# Nanobody substitutions against an HNH domain-containing protein

The target is an HNH domain-containing protein: MHKQTKATSISKSVKCAVYERDGYRCIICESSQGQPNAHYIARSQGGLGIEENIVTLCPSCHREYDQSDKRATYKEFIRNYLMKKYPAWDENKLIYRKWRF

The starting nanobody, numbered sequentially rather than by an antibody scheme: EVQLVESGGGVVQPGRSLRLSCAASGFTILNDSMHWVRQAPGKGLEWIGNIRALDITNYNPSLKSLVTISRDDSTNTLYLQMNSLRAEDTAIYYCARTGIGQVGATGNLDAIDYWGKGTLVTVSS

The predicted pose of the binder on its target:
């Protein structure tokens, strides 16, 4: 497994923590069909599989976030939600970086 | 300081419509779950509905044909439109809030962290 793939994958422990944090529901629509598998910063952009970058979304809200003209609105809500949950939240710390000086 | 101030209550004839307002200050209502709740004389609290992010609304099934919840982000104001009012709709009507960090706010009075003082609606001929 490549290091970026591992760093951006969501471990079982992170999924459990995120799901419990989110009350076992989609954070957008509160559907019980939510799954704790949505990256705020996408895996394709190097988004880490850590709690501060993952939220619970149901399939329909996940599709709207990924594929619709409402993506920016969804992204802003998710950002505000994560900032509320983590007082020291820093968007720049959510991305896999191969090198640190 | 968070404040919620309801207005628009009063005496109204059966069959008429009424719109209640709730002016919010100290926070922006856009991302929070905003609720209307009522308490009829001698009864417990009855959740009417909420409005959440992306203007997603949910209603108490017993009331959903009679009420509409909306908001105006530019004035930071929540609204409750009530139609075809009956005597049993006589109640104190409260505006209430659940903060963005609390998921599962829909229909959940225990999730409310701020309550308005209420406005009395009396439906009487």
């Amino acid at each position: 497994m490549h290091k970026q793939t591992k760093a951006t994958s969501i471990s079982k422990s992170v999924k459990c923590a995120v799901y419990e944090r989110d009350g076992y529901r989609c954070i957008i629509c509160e559907s019980s069909q939510g799954q704790p598998n949505a990256h705020y910063i996408a895996r394709s952009q190097g988004g880490l599989g850590i709690e501060e970058n993952i939220v619970t979304l149901c399939p329909s809200c996940h599709r709207e976030y990924d594929q619709s003209d409402k993506r920016a609105t969804y992204k802003e809500f998710i950002r505000n939600y994560l900032m509320k949950k983590y007082p020291a939240w820093d968007e720049n710390k959510l991305i896999y970086r191969k090198w640190r000086f | 300081e968070v404040q919620l101030v309801e207005s628009g209550g009063g005496v109204v004839q059966p069959g008429r419509s009424l719109r209640l307002s709730c002016a919010a200050s100290g926070f922006t209502i856009l991302n929070d779950s905003m609720h209307w709740v009522r308490q009829a004389p001698g009864k417990g609290l009855e959740w009417i509905g909420n409005i959440r992010a992306l203007d997603i609304t949910n209603y108490n099934p017993s009331l959903k044909s009679l009420v509409t919840i909306s908001r105006d982000d530019s004035t930071n104001t929540l609204y409750l439109q009530m139609n075809s009012l009956r005597a049993e709709d006589t109640a104190i009507y409260y505006c209430a809030r659940t903060g963005i960090g609390q998921v599962g706010a829909t229909g959940n009075l225990d999730a409310i962290d701020y309550w308005g003082k209420g406005t009395l609606v009396t439906v009487s001929s």

All structures and binding effects described here are computed predictions, not experimental measurements.

## Step 1: I100P

The first substitution puts proline in place of I100, a nanobody CDR3 residue that rests against the target's helical F77, N80, Y81 and K84. The result is a large predicted loss, and the starting sequence remains the working design.

The model cannot place this variant reliably. Proline probably gives up isoleucine's hydrophobic reach while also constraining the loop.

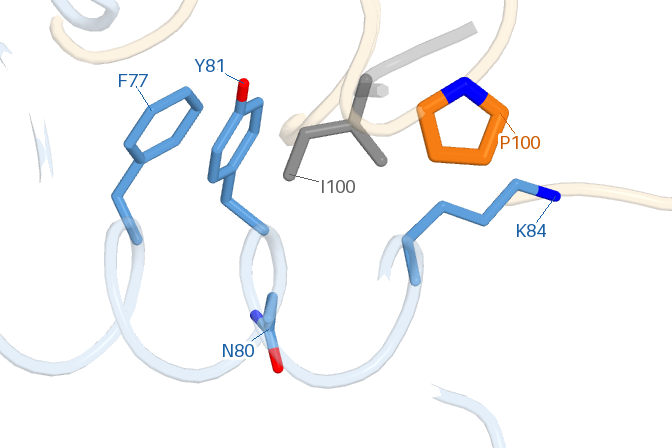
I100P overlaid on the earlier pose, with the old side chain gray, the new one orange, and target F77, N80, Y81 and K84 blue. Here and below, any dashes link polar atoms that lie close in one sampled model; the discussion ignores those that don't recur across predictions.

## Step 2: R52S, A105R, T106E

In CDR2, R52 forms a salt bridge with target E30 and a hydrogen bond to the backbone of target I28. CDR3's A105 and T106 also hydrogen-bond to E30. With all three replaced, the nanobody is far less likely to bind, by the model.

No dependable pose emerges. Losing the salt bridge while bringing a glutamate near E30 could be costly, though the three effects cannot be separated.

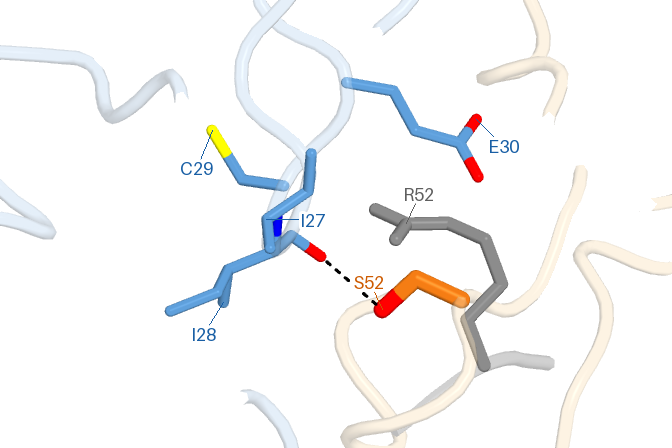
R52S beside target I27, I28, C29 and E30.

## Step 3: R52D, Q102Y

Aspartate replaces R52, the salt-bridge partner of target E30, and tyrosine replaces CDR3's Q102, which only grazes that glutamate. Predicted binding falls sharply, so neither is kept.

The binding geometry is uncertain, but reversing the charge at 52 would plausibly turn attraction into repulsion. The tyrosine's share is unknown.

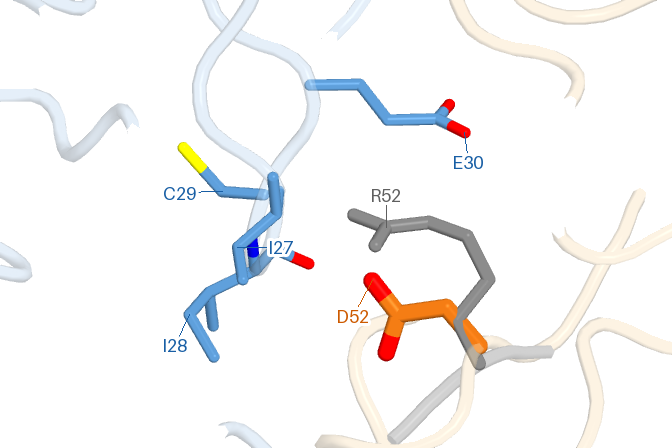
R52D overlaid on the earlier pose, near target I27, I28, C29 and E30.

## Step 4: L54M

CDR2's L54 lies against T73 and Y74 on a target helix. Changing it to methionine brings a predicted gain, and L54M enters the working design.

M54 keeps both contacts and adds target I28 and F77. Its longer, flexible side chain seems to fill more of the hydrophobic patch between the target's loop and helix.

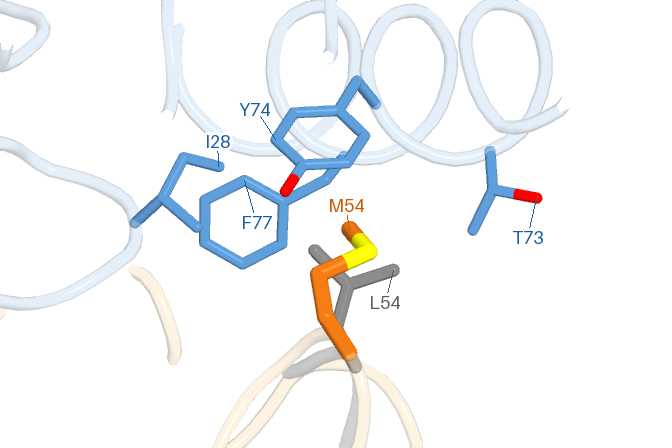
L54M among target I28, T73, Y74 and F77.

## Step 5: G101L, A105N, T106V

All three positions are in CDR3. The G101 backbone hydrogen-bonds to target K85, while the A105 backbone and both the backbone and side chain of T106 bond to target E30. The model rates the variant much less likely to bind, and it is set aside.

There is no trustworthy pose to inspect. Valine lacks threonine's hydrogen-bonding hydroxyl, and leucine may not suit a loop shape that glycine allows.

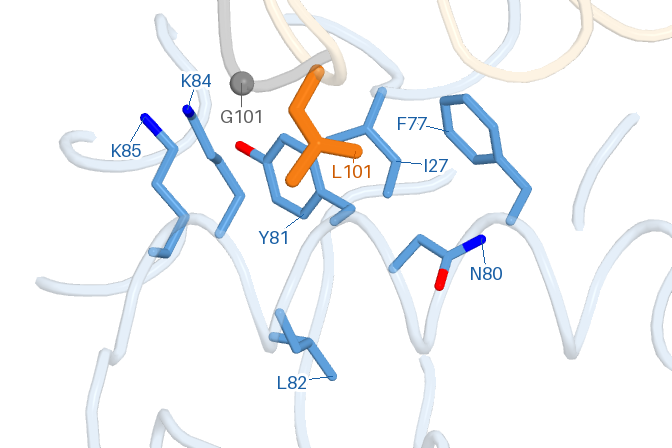
G101L overlaid on the earlier pose, with target residues including Y81, K84 and K85.

## Step 6: N31F

Phenylalanine replaces CDR1's N31, which only brushes target F77 and N80 in the working design. The prediction is essentially unchanged, so N31 stays.

F31 does settle against target E76, F77 and N80. The contacts do not explain why this extra packing brings no advantage.

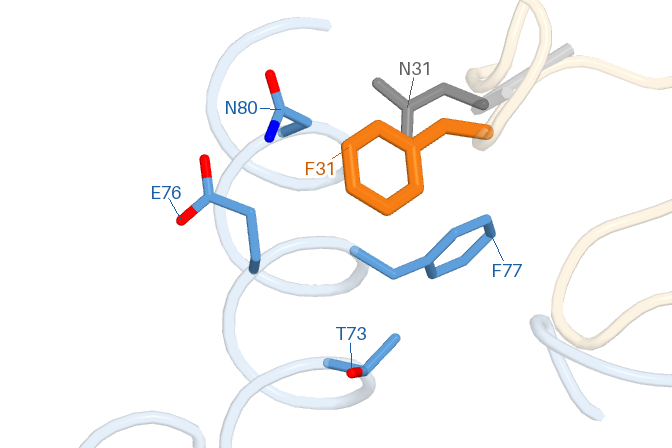
N31F facing target T73, E76, F77 and N80.

## Step 7: A53I, M54F, A105S

In CDR2, A53 touches target F77, and M54 touches target I28, T73, Y74 and F77. In CDR3, A105 bonds to target E30 through its backbone alone. Together the substitutions make binding more likely, by the model, and all three are carried forward.

I53 spans target I28, T73 and F77, while F54 covers target I28, K70, T73 and Y74. S105 adds a side-chain hydrogen bond to E30, although the nanobody's V103 loses touch with target R25. Fuller hydrophobic packing, the added bond or both could account for the gain.

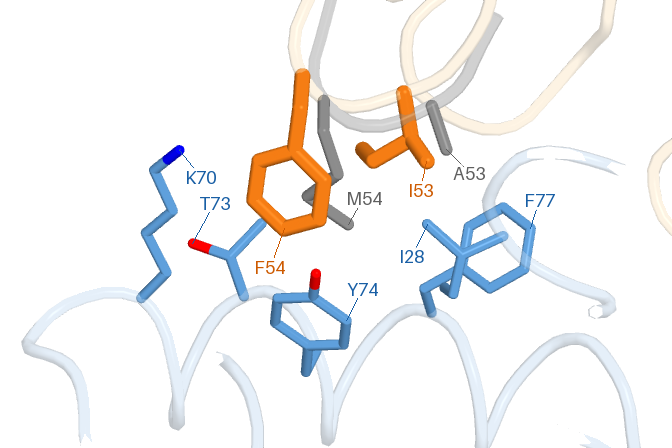
M54F and A53I with target I28, K70, T73, Y74 and F77.

## Step 8: N31F, R52N

N31 now contacts target F77, and R52 bonds to the backbones of target I27 and I28 as well as pairing with E30. Substituting both produces a large predicted loss.

The model finds no convincing complex. Since N31F alone was neutral in an earlier background, suspicion falls on N52, which is uncharged and probably too short to reproduce arginine's bonds.

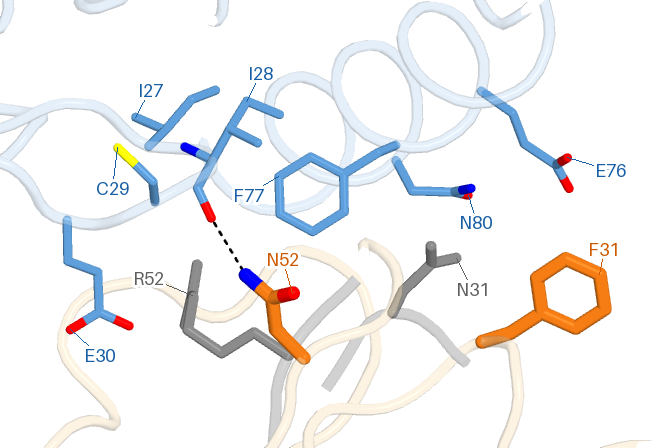
R52N and N31F with target residues including I27, I28, E30 and F77.

## Step 9: R52K, I100T

Lysine preserves the charge of R52, which engages target E30 and the I27 and I28 backbones. Threonine preserves the branching of I100, which lies on target F77, N80, Y81 and K84. The pair is far less likely to bind, by the model, and is dropped.

K52 retains the salt bridge but loses the backbone bonds, and T100 touches only N80. Positive charge alone may be insufficient at 52, though the lost packing at 100 could matter as much.

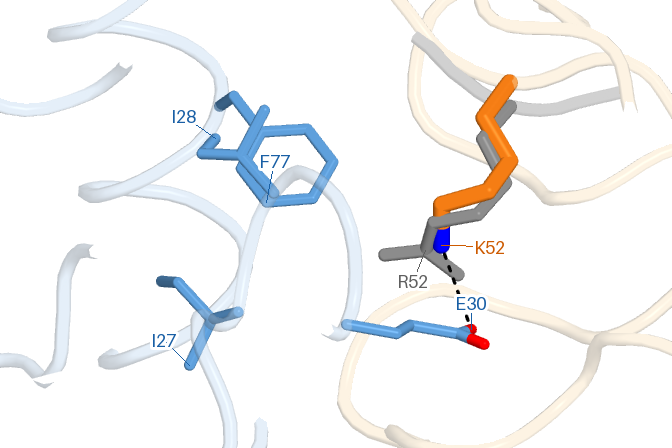
R52K near target I27, I28, E30 and F77.

## Step 10: I100V, G104W

This step shortens I100, on the target helix from F77 to K84, and enlarges CDR3's G104, whose backbone bonds to target E30. A predicted loss follows, leaving the working design as it is.

V100 keeps all of isoleucine's partners. W104 leans on target R25 but loses the E30 bond, and neighboring V103 shifts from target I27 to G23. Tryptophan may be displacing the loop, although valine could also contribute.

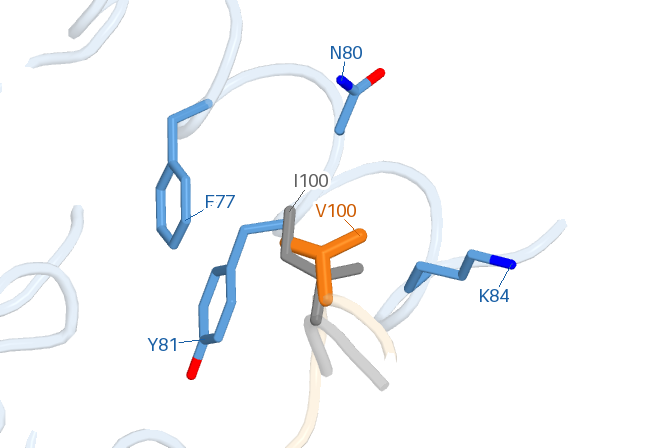
I100V against target F77, N80, Y81 and K84.

## Step 11: N31K

CDR1's N31, in contact with target F77, becomes lysine. By the model, this single substitution makes binding much less likely.

K31 forms a salt bridge with target E76 but leaves F77, and the nanobody's I53 loses contact with target I28. A surface charge pair competes with water, so it may be poor compensation for disturbed packing.

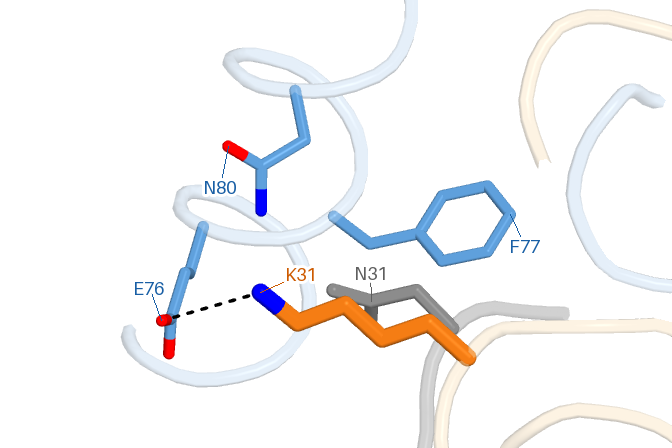
N31K beside target E76, F77 and N80.

## Step 12: R52F, Q102R, V103L

R52 holds target I27, I28 and E30, while Q102 just skims E30. CDR3's V103 nestles against target D22, I27 and Y81. Changing all three gives a steep predicted loss, and none is retained.

No reliable pose is available. Phenylalanine cannot make arginine's polar bonds, and a new arginine at 102 does not rescue this combination.

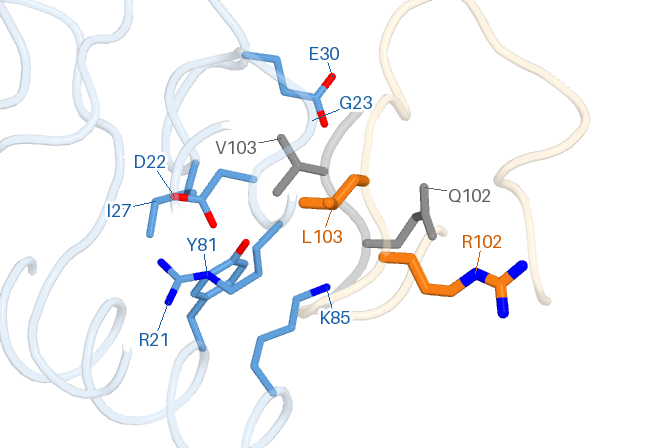
V103L and Q102R with target residues including D22, I27, E30 and Y81.

## Step 13: N31F, G104N

Phenylalanine replaces N31, next to target F77, and asparagine replaces G104, whose backbone bonds to target E30. The outcome is a predicted gain, and both join the working design.

F31 contacts target E76, F77 and N80. N104 keeps the E30 bond, touches target G23 and hydrogen-bonds to its backbone, while V103 trades target I27 for G23. The neutral result in step 6 hints that N104 matters, but the background has changed since then, so the credit belongs to the pair.

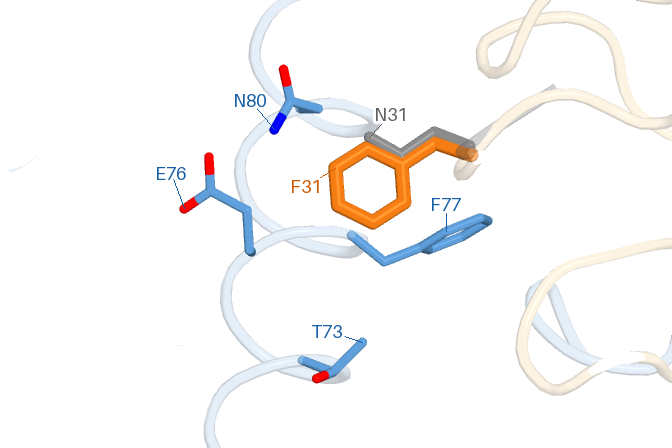
N31F alongside target T73, E76, F77 and N80.

## Step 14: I100Q, V103H

Two hydrophobic CDR3 residues turn polar: I100, on target F77, N80, Y81 and K84, and V103, on target D22, G23 and Y81. The variant is less likely to bind, by the model, and is not kept.

Q100 bonds to the target's F77 backbone but loses K84. H103 bonds to target K85 and the R21 backbone but loses Y81. The new hydrogen bonds probably fail to repay the lost packing and the cost of stripping water from polar groups.

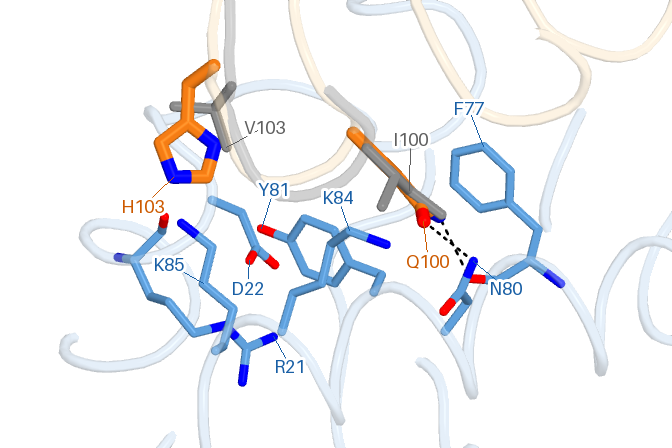
V103H and I100Q with target residues including R21, F77, Y81 and K85.

## Step 15: G101D, V103P, N104G

In CDR3, G101 bonds to target K85, V103 touches target D22, G23 and Y81, and N104 bonds to target G23 and E30. The model predicts a loss when the three are replaced.

D101 keeps the K85 bond and gains contact with target K84. However, P103 touches only D22, and G104 retains only the E30 bond. Letting go of G23 and Y81 is a plausible cause.

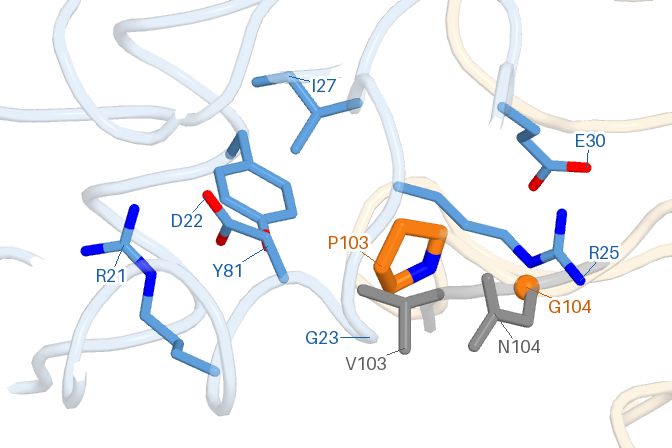
V103P and N104G with target residues including D22, G23, E30 and Y81.

## Step 16: N104Y, S105N

N104 links target G23 and E30, and S105 bonds to E30 through both backbone and hydroxyl. With tyrosine and asparagine in their places, modelled binding becomes less likely.

Y104 rests on target R25 without either old bond, and N105 keeps only its backbone bond. I100 also loses target K84, and V103 loses target D22 and G23. As with tryptophan in step 10, a large ring at 104 may pull the loop out of position.

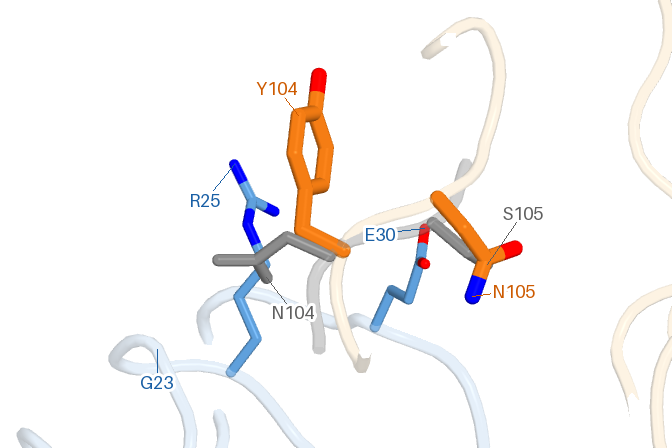
N104Y and S105N near target G23, R25 and E30.

## Step 17: L30K, I53A, F54M

CDR1's L30, which has no lasting target contact, becomes lysine. I53 and F54, which together cover target I28, K70, T73, Y74 and F77, return to earlier residues. The predicted loss is large, so the working design stands.

A53 touches only F77, M54 touches only T73 and Y74, and I100 comes away from target F77, N80 and Y81. Salt bridges appear from nanobody K30 to target E76 and from nanobody D32 to target K84. Echoing step 11, they seem unable to replace hydrophobic packing.

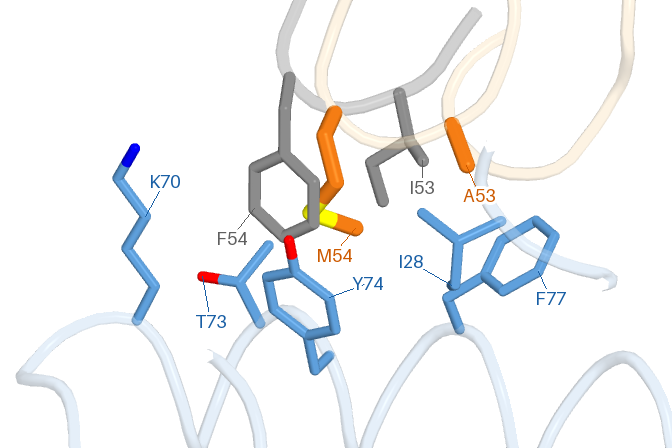
F54M and I53A among target I28, K70, T73, Y74 and F77.

## Step 18: F54W, I56F

Two CDR2 side chains grow: F54, against target I28, K70, T73 and Y74, and I56, against target C29. This registers as a predicted loss, and neither substitution is adopted.

F56 reaches target I28, C29 and C61, but W54 loses I28, and the nanobody's I53 loses both I28 and T73. The larger rings may overcrowd a patch that is already well filled.

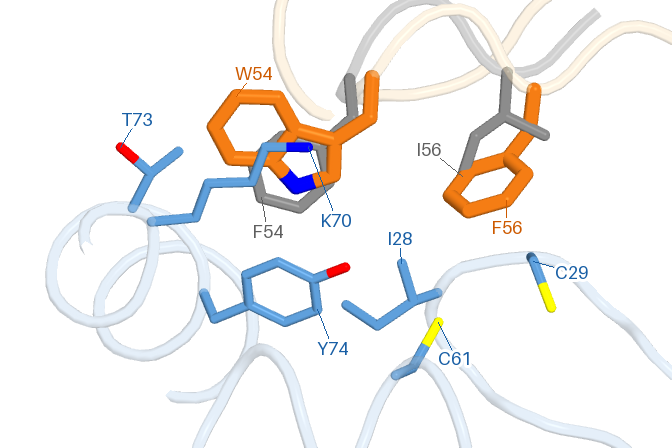
F54W and I56F with target I28, C29, C61, K70, T73 and Y74.

## Step 19: F31W

Tryptophan replaces CDR1's F31, which lies across target E76, F77 and N80. The variant is about as likely to bind, by the model, so F31 remains.

W31 keeps E76 and F77 but not N80. This site appears to tolerate the larger ring without benefiting from it.

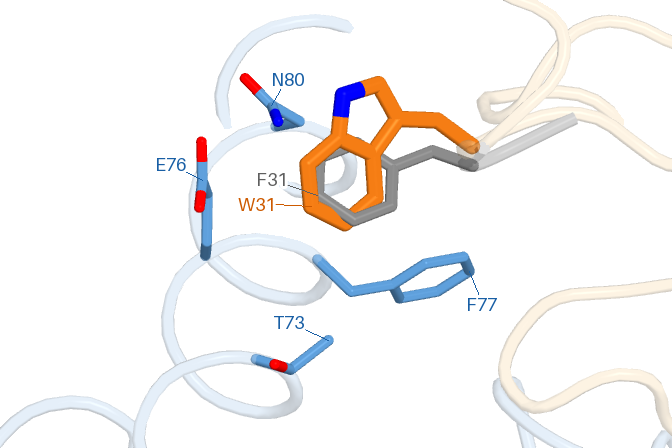
F31W facing target T73, E76, F77 and N80.

## What the predictions favor

The best design is the working design from step 13, which differs from the start by N31F, A53I, L54F, G104N and A105S. By the model, it is far more likely to bind than the starting nanobody, and its interface is predicted with confidence.

Its sequence is: EVQLVESGGGVVQPGRSLRLSCAASGFTILFDSMHWVRQAPGKGLEWIGNIRIFDITNYNPSLKSLVTISRDDSTNTLYLQMNSLRAEDTAIYYCARTGIGQVNSTGNLDAIDYWGKGTLVTVSS

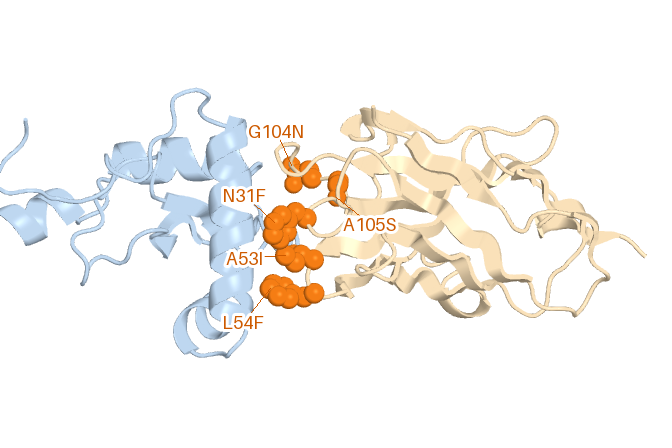
The final complex, with the target pale blue, the nanobody pale orange, and side chains that differ from the start as orange spheres.

The predictions favor a polar network around target E30. Nanobody R52 supplies a salt bridge and also bonds to the target's I27 and I28 backbones. Every variant lacking it suffers a large predicted loss, though each carries other substitutions too. Small polar residues complete the network: S105 and T106 offer hydroxyls to E30, and N104 links it to target G23.

Along the target's helical face, the model prefers fitted hydrophobic side chains. Nanobody I53 and F54 cover the patch around target I28, T73, Y74 and F77, with I56 nearby on target C29. I100 and V103 both meet target Y81, while the G101 backbone bonds to target K85. Nanobody position 31 accepts an aromatic ring, without a clear benefit on its own.

The predictions argue against proline at 100 and lysine at 31. On the less direct evidence of combined substitutions, they also disfavor polar residues at 100 and 103, bulky rings at 104, and further enlargement of 54 and 56. Above all, new salt bridges and hydrogen bonds look like a poor trade when they cost the packing on target I28, F77 and Y81.